# A nanobody against a DinB-like domain-containing protein

The target, a bacterial DinB-like domain-containing protein: MTWRPVEGMLTLGQLVRHLAQAEMMCQEVVKGHWDLKQLLAVRRDLDLIEATGPAENLMAELALLEVTHRETLELLGTLTDEDLARSMNGLAGRVTLYDVILGLCEHEAHHRGQIVAYLRMLGIEHLSPWGF

The starting nanobody, numbered sequentially along its chain: QVQLVESGGGLVQPGGSLRLSCAASGFTDDNYTIAWFRQAPGKEREGVSWLIVRYDFTTYVDSVKDRFTISRHNANNTVYLQMNMLKPEDTAIYYCAALRGKFLTYTAGAYDYWGQGTQVTVSS

Predicted starting complex, target first:
Amino acid sequence: MTWRPVEGMLTLGQLVRHLAQAEMMCQEVVKGHWDLKQLLAVRRDLDLIEATGPAENLMAELALLEVTHRETLELLGTLTDEDLARSMNGLAGRVTLYDVILGLCEHEAHHRGQIVAYLRMLGIEHLSPWGF
Amino acid sequence: QVQLVESGGGLVQPGGSLRLSCAASGFTDDNYTIAWFRQAPGKEREGVSWLIVRYDFTTYVDSVKDRFTISRHNANNTVYLQMNMLKPEDTAIYYCAALRGKFLTYTAGAYDYWGQGTQVTVSS
């Protein structure tokens, strides 16, 4: 809800919204609407608490993430090897769509660890982040 | 050829209500996000409310939460901003903005399409 570990960090609800929005942006890159440079410019702003906005309804944010993730998986399931090899501008040169998708996976793993840390600080029991 | 046209602005007493409309044309699917921004005299343009069209997901800045409601009429691709319990500080030009994609951001510069704006004045 509104709890955060220290001033300047996202709340749990904002973290969930942040994950959903990263997937939404990746979907735009996959569709060819954005390149990685455009995505990262917008994404940098979304790391700011002010740009993310309030996310006080955790259940609504989880529902948003669920529908977003389902659509991401469906979209990724349509990609061919040629699609994955498509290059685009990155921050330090050309990257492939494969690199962008791998970056999304790394982003989710990073914030999953952050969520686990939040749950431990709150004394909330949770499953292993590795699924076992 | 995306076009956004706002309407419904006007003069209203404090505590009153207005409904703004944003007629969106040129989108071929529901893969876009509509936002309302406003700009008071001498101030920066600020976000007010957002709708991710495909997911029917809405959010608001705290200052208008519980007073404003964003919604969409499916038949004509019109997005509404119902503004209740209006206050003098709500006086501003209200803009409808859109971006292609299912995400939202509070940053005005990320929005590719803008209407011309509609004036809302809350005064006794």

All structures and all shifts in binding described here were computational predictions, and none was checked by experiment.

## The CDR2 and CDR3 loops

Y55V+F57S, made in the starting design, was predicted to destabilize the complex. In the binder's CDR2, Tyr55 had rested against target Met24, Leu64, Val67 and Glu71 and hydrogen-bonded to that glutamate, while Phe57 had lain against target Arg17 and Leu64. The variant could not be placed reliably on the target. Two small side chains probably left this largely nonpolar helical surface uncovered, though their separate effects were unknown.

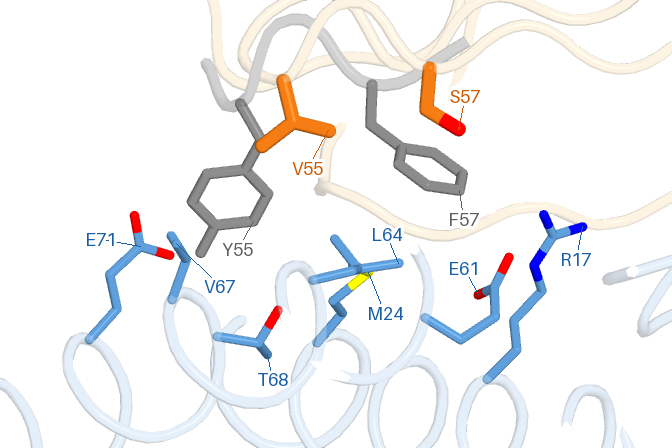
Y55V+F57S near target Arg17, Met24, Leu64 and Glu71, with old side chains in gray, new ones in orange and target residues in blue. Dashes in these pictures mark polar contacts in a single prediction; the discussion ignores those that don't recur across predictions.

With T105R+T107V, the modelled interaction got weaker. Both CDR3 threonines had only grazed the target, Thr105 at Leu46 and Ala51 and Thr107 at Ala51. Losing such light contacts hardly explained why the variant had no dependable binding position. A long, charged arginine may have been difficult to accommodate, but it was never tried alone.

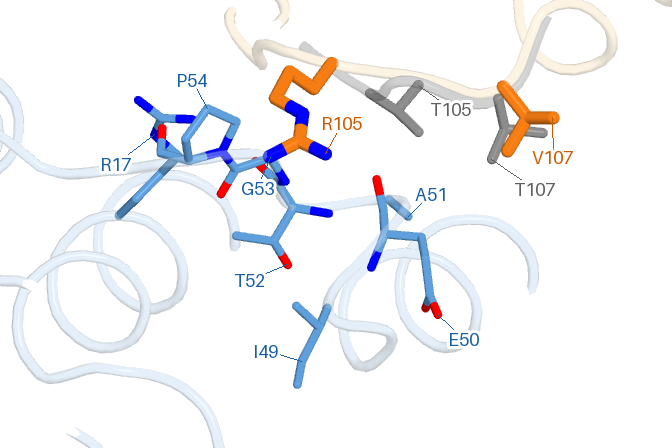
T105R+T107V laid onto the earlier design's pose, beside the target stretch from Ile49 to Pro54.

Y55W+F103E was predicted to be harmful, and the variant's placement was uncertain. Binder Phe103, in CDR3, had nestled among target Met24, Met25, Trp34 and Val42, a greasy patch where a glutamate would be expected to shed water with little in return. At binder position 55, tryptophan kept an aromatic ring but was bulkier and lacked tyrosine's hydroxyl. Either change could have been responsible.

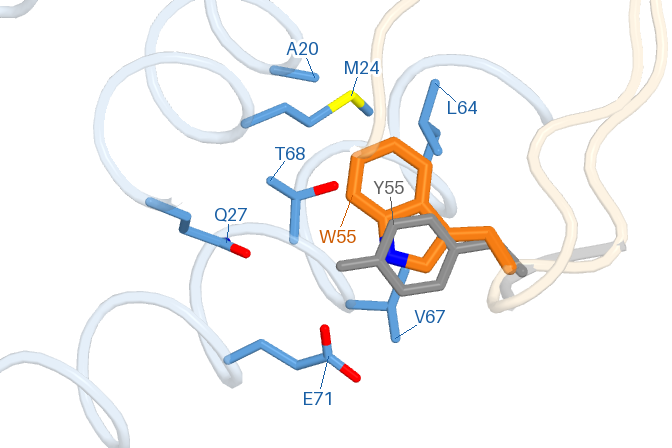
Y55W laid onto the earlier design's pose, near target Met24, Leu64, Val67 and Glu71.

R54T+L104P also weakened the modelled interaction, leaving no clear docking arrangement. Binder Arg54 had formed a salt bridge with target Glu71, which a short, neutral threonine could not reproduce. Binder Leu104 had hydrogen-bonded to target Gln21 through its backbone. Such a bond can survive many substitutions, but proline has no amide hydrogen and restricts the loop's shape, so both changes were plausible culprits.

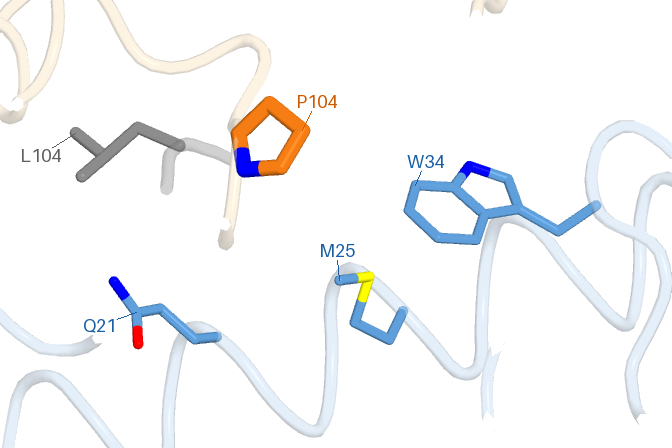
L104P with target Gln21, Met25 and Trp34.

At the same two positions, R54M+L104E was predicted to destabilize the complex. Methionine kept much of arginine's length without the charge that had paired with target Glu71, while glutamate restored an ordinary backbone at binder position 104 but added a negative charge. Again the model found no convincing fit. The loss of the salt bridge was common to both variants, which suggested that it mattered without proving it.

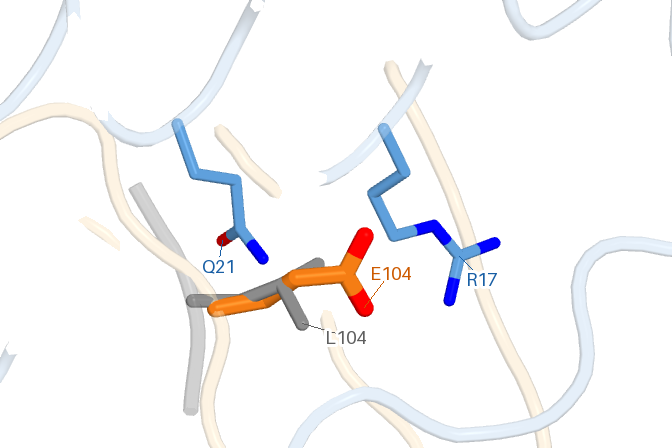
L104E laid onto the earlier design's pose, next to target Arg17 and Gln21.

For T59R+F103D, the predicted effect was harmful. Binder Thr59, in CDR2, had brushed target Arg17 and Pro54, so an arginine there risked both crowding and charge repulsion. Aspartate, like glutamate before it, replaced the ring of binder Phe103 with an acid poorly suited to the target's methionines and Trp34. The resulting structure was too uncertain to separate these possibilities.

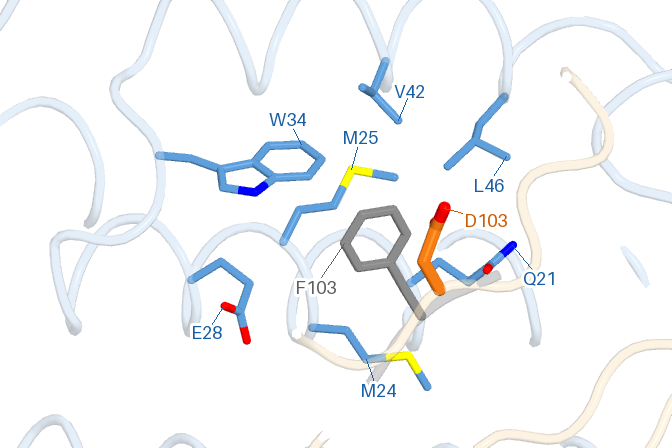
F103D laid onto the earlier design's pose, among target Met24, Met25, Glu28, Trp34 and Val42.

## CDR1 and CDR3 near target Glu28

N31Y alone made the modelled interaction weaker. Binder Asn31, in CDR1, had hydrogen-bonded to target Glu28, and with tyrosine the nanobody no longer settled into a well-defined position. Tyrosine can also donate a hydrogen bond, but from the end of a long, rigid ring that may not have fitted here. The starting sequence remained the best design so far.

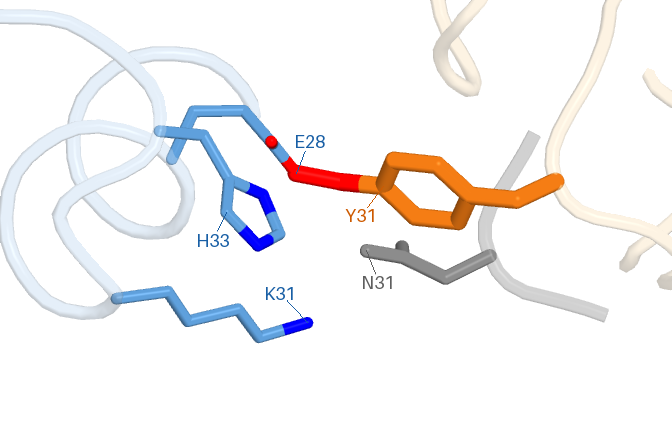
N31Y with target Glu28, Lys31 and His33.

G101N+Y106L was predicted to stabilize the complex greatly, and it became the best design so far. Binder Gly101 had made no consistent contact, and asparagine only skimmed target Glu28 and Trp34. More happened at binder position 106, where tyrosine had leaned on target Gly53 and Pro54. Leucine lay against Glu50, Ala51 and Gly53 and made a hydrogen bond from its backbone to that of Ala51. Binder Tyr55 also gained contact with target Thr68. The smaller side chain may have let CDR3 sit closer, although Asn101 could have helped by shaping the loop.

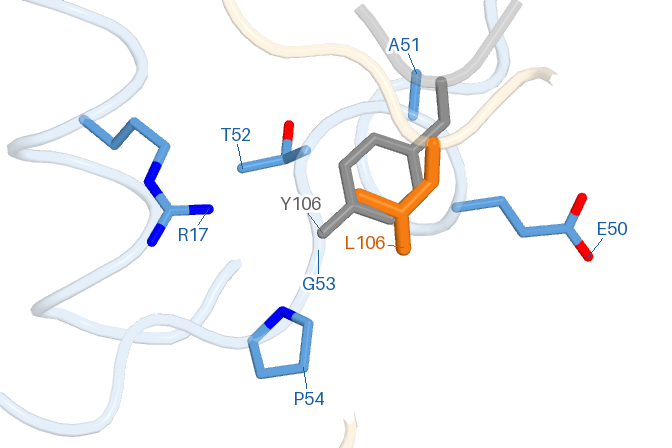
Y106L beside target Glu50, Ala51, Thr52, Gly53 and Pro54.

## CDR2 and the later part of CDR3

Added to that design, F57W was predicted to be very harmful. Binder Phe57 had by then been sitting against Ala60, Glu61 and Leu64 on a target helix, and the tryptophan variant had no trustworthy placement. Since both residues are aromatic, the likely problem was size or shape: a site that suited one ring apparently did not suit two fused ones.

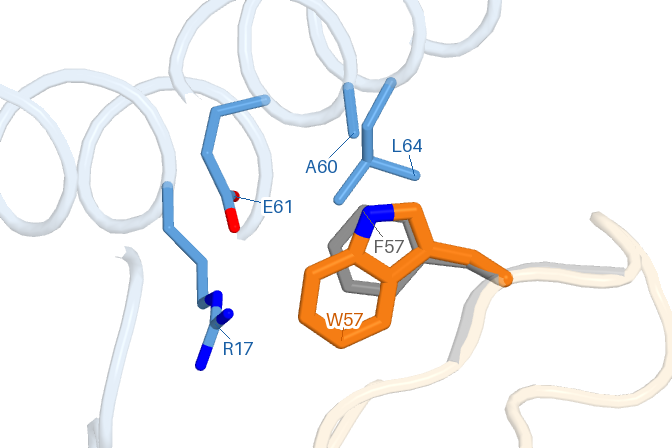
F57W laid onto the earlier design's pose, near target Arg17, Ala60, Glu61 and Leu64.

T107L strengthened the modelled interaction and was carried forward. Where binder Thr107 had made only glancing contact with target Ala51, leucine fitted against both Ala51 and Asp45. Its neighbors gained too, with binder Phe103 and Thr105 meeting target Leu46, and binder Leu106 meeting target Thr52. The longer nonpolar side chain probably reached surface that threonine could not. The valine tried earlier had lacked this reach, though it had also been paired with T105R.

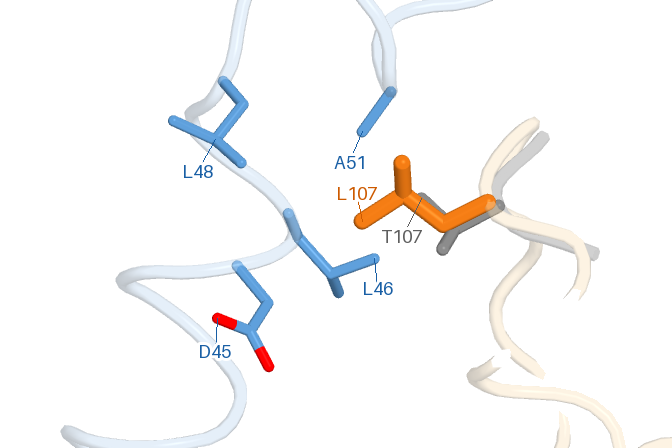
T107L with target Asp45, Leu46, Leu48 and Ala51.

T59W was predicted to destabilize the complex severely and was not kept. In the best design so far, binder Thr59 had hydrogen-bonded to the backbone of target Pro54, whereas the variant's binding geometry was left unresolved. Tryptophan removed the small hydroxyl-bearing side chain and added considerable bulk. Together with the earlier arginine variant, this suggested little room beside the target's loop.

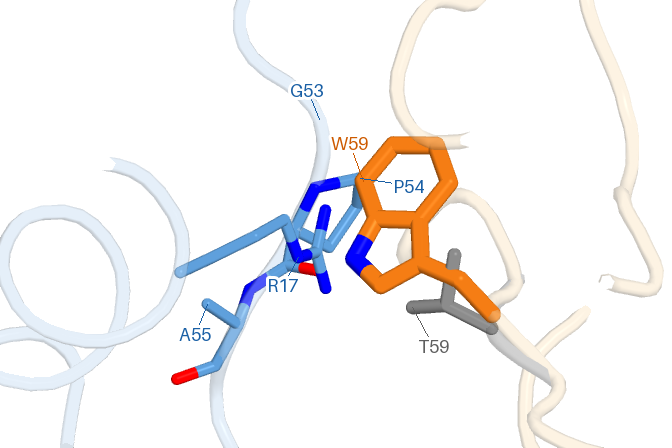
T59W laid onto the earlier design's pose, near target Arg17, Gly53, Pro54 and Ala55.

## The backbone around target Ala51

T33S+L106G was predicted to be helpful and became the best design so far. Binder position 33, in CDR1, had no lasting target contact as either threonine or serine. At position 106, glycine gave up leucine's contacts with target Ala51, Thr52 and Gly53, but kept the backbone hydrogen bond to Ala51 and added one to the backbone of Glu50. Binder Thr105 also bonded to the Ala51 backbone, and binder Trp50 and Asp62 met target Pro54 and Glu56, respectively.

In exchange, binder Phe103 lost contact with target Val42 and Leu46, and Thr105 with Leu46. Glycine's small size and flexibility plausibly let the two backbones pair more closely, but an indirect contribution from Ser33 could not be excluded.

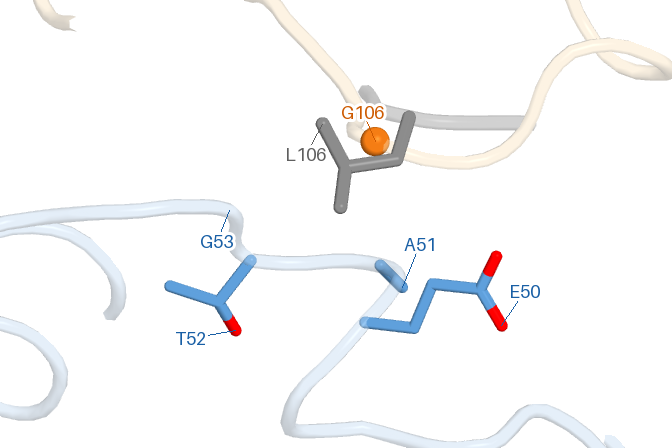
L106G alongside target Glu50, Ala51, Thr52 and Gly53.

With N101G+G106Y, which restored two starting residues, the modelled interaction got much weaker. Binder position 101 lost only a faint contact with target Trp34. Tyr106 spread across the target from Ala51 to Pro54 and retained the backbone bond to Ala51, but not the one to Glu50. Binder Asn31 regained its hydrogen bond to target Glu28, yet CDR2 loosened: Trp50 lost target Pro54, Thr59 lost its bond to that proline's backbone, and Tyr55 lost target Thr68. The ring may have shifted the whole nanobody, although the loss of Asn101 could also have mattered. Neither reversion was kept.

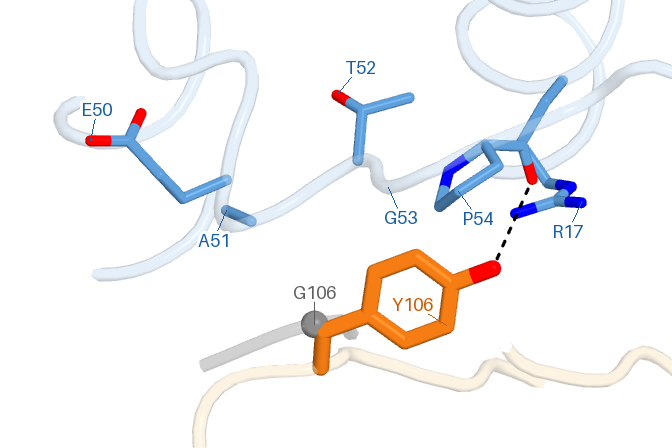
G106Y beside target Arg17 and the stretch from Glu50 to Pro54.

## The helical face from target Arg17 to Glu71

F57G+L104Y was predicted to be strongly harmful, and no credible docked structure emerged. Binder Phe57 had covered target Arg17, Ala60, Glu61 and Leu64, which glycine had no side chain to do. Binder Leu104 had touched the same arginine while its backbone bonded to target Gln21. The variant therefore probably opened a gap on one side of Arg17 and may have crowded the other.

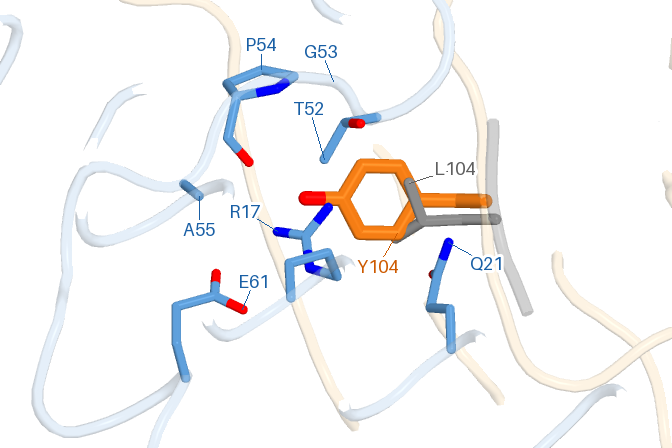
L104Y laid onto the earlier design's pose, near target Arg17, Gln21, Pro54 and Glu61.

Y55Q on its own was predicted to destabilize the complex sharply. Binder Tyr55 had lain among target Met24, Leu64, Val67, Thr68 and Glu71, hydrogen-bonding to the glutamate. Glutamine could in principle donate a similar bond, but it offered no broad, flat surface, and the variant's position on the target was in doubt. Taken with the valine and tryptophan variants, this suggested that the site needed tyrosine's particular combination of shape and polarity.

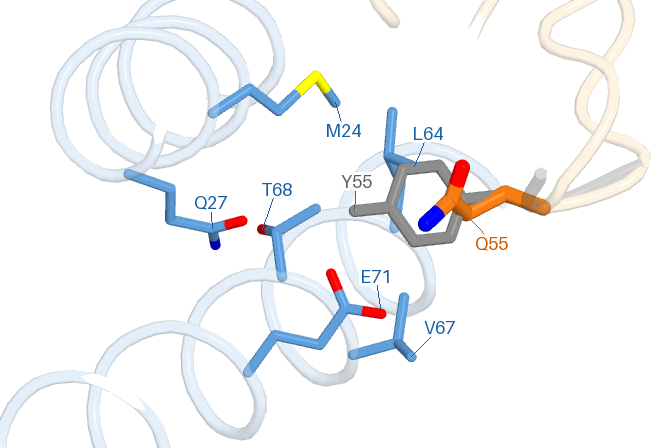
Y55Q laid onto the earlier design's pose, among target Met24, Leu64, Val67, Thr68 and Glu71.

## What this target wants from a binder

The best design overall carried T33S+G101N+Y106G+T107L. It was predicted to bind far more strongly than the starting nanobody, and its interface was modelled with confidence.

Its sequence: QVQLVESGGGLVQPGGSLRLSCAASGFTDDNYSIAWFRQAPGKEREGVSWLIVRYDFTTYVDSVKDRFTISRHNANNTVYLQMNMLKPEDTAIYYCAALRNKFLTGLAGAYDYWGQGTQVTVSS

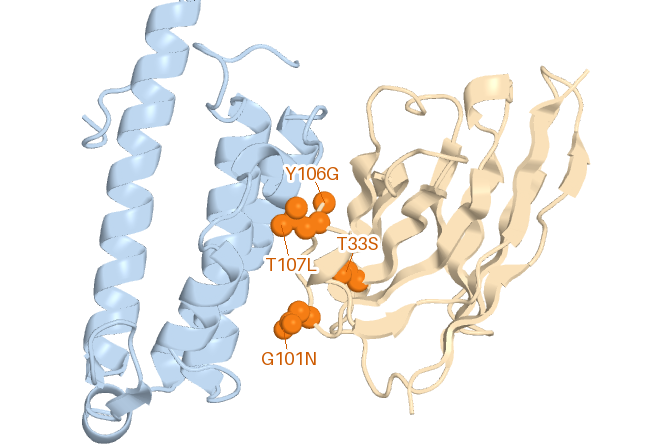
The whole final complex, with the target in pale blue, the binder in pale orange and side chains that differ from the start as orange spheres.

On the target's helices, the predictions favored closely fitting aromatic residues: binder Tyr55 between target Met24 and Glu71, Phe57 against Arg17 and Leu64, and Phe103 against Gln21, Met25 and Trp34. They also favored keeping binder Leu104, with its backbone bond to target Gln21, and a positive charge at binder position 54 facing target Glu71. The evidence for positions 54, 103 and 104 came only from paired changes. Binder Lys102 and Lys65 formed salt bridges with target Glu71 and Glu56, respectively, but were never varied.

Along the target stretch from Leu46 to Pro54, the predictions favored small residues that could hydrogen-bond to exposed backbone: binder Thr59, Thr105 and Gly106. Next to these, a longer nonpolar side chain was preferred at position 107, where leucine finally lay against target Leu46, Glu50 and Ala51. Binder Asn101 and Ser33 accompanied predicted gains, but their own contributions remained unknown.

The clearest things to avoid, according to the predictions, were large rings at binder positions 31 and 59, tryptophan at 57 and glutamine at 55. Paired changes also argued, less directly, against shrinking Phe57, placing an acid at 103, removing the charge at 54 and putting a bulky ring at 106.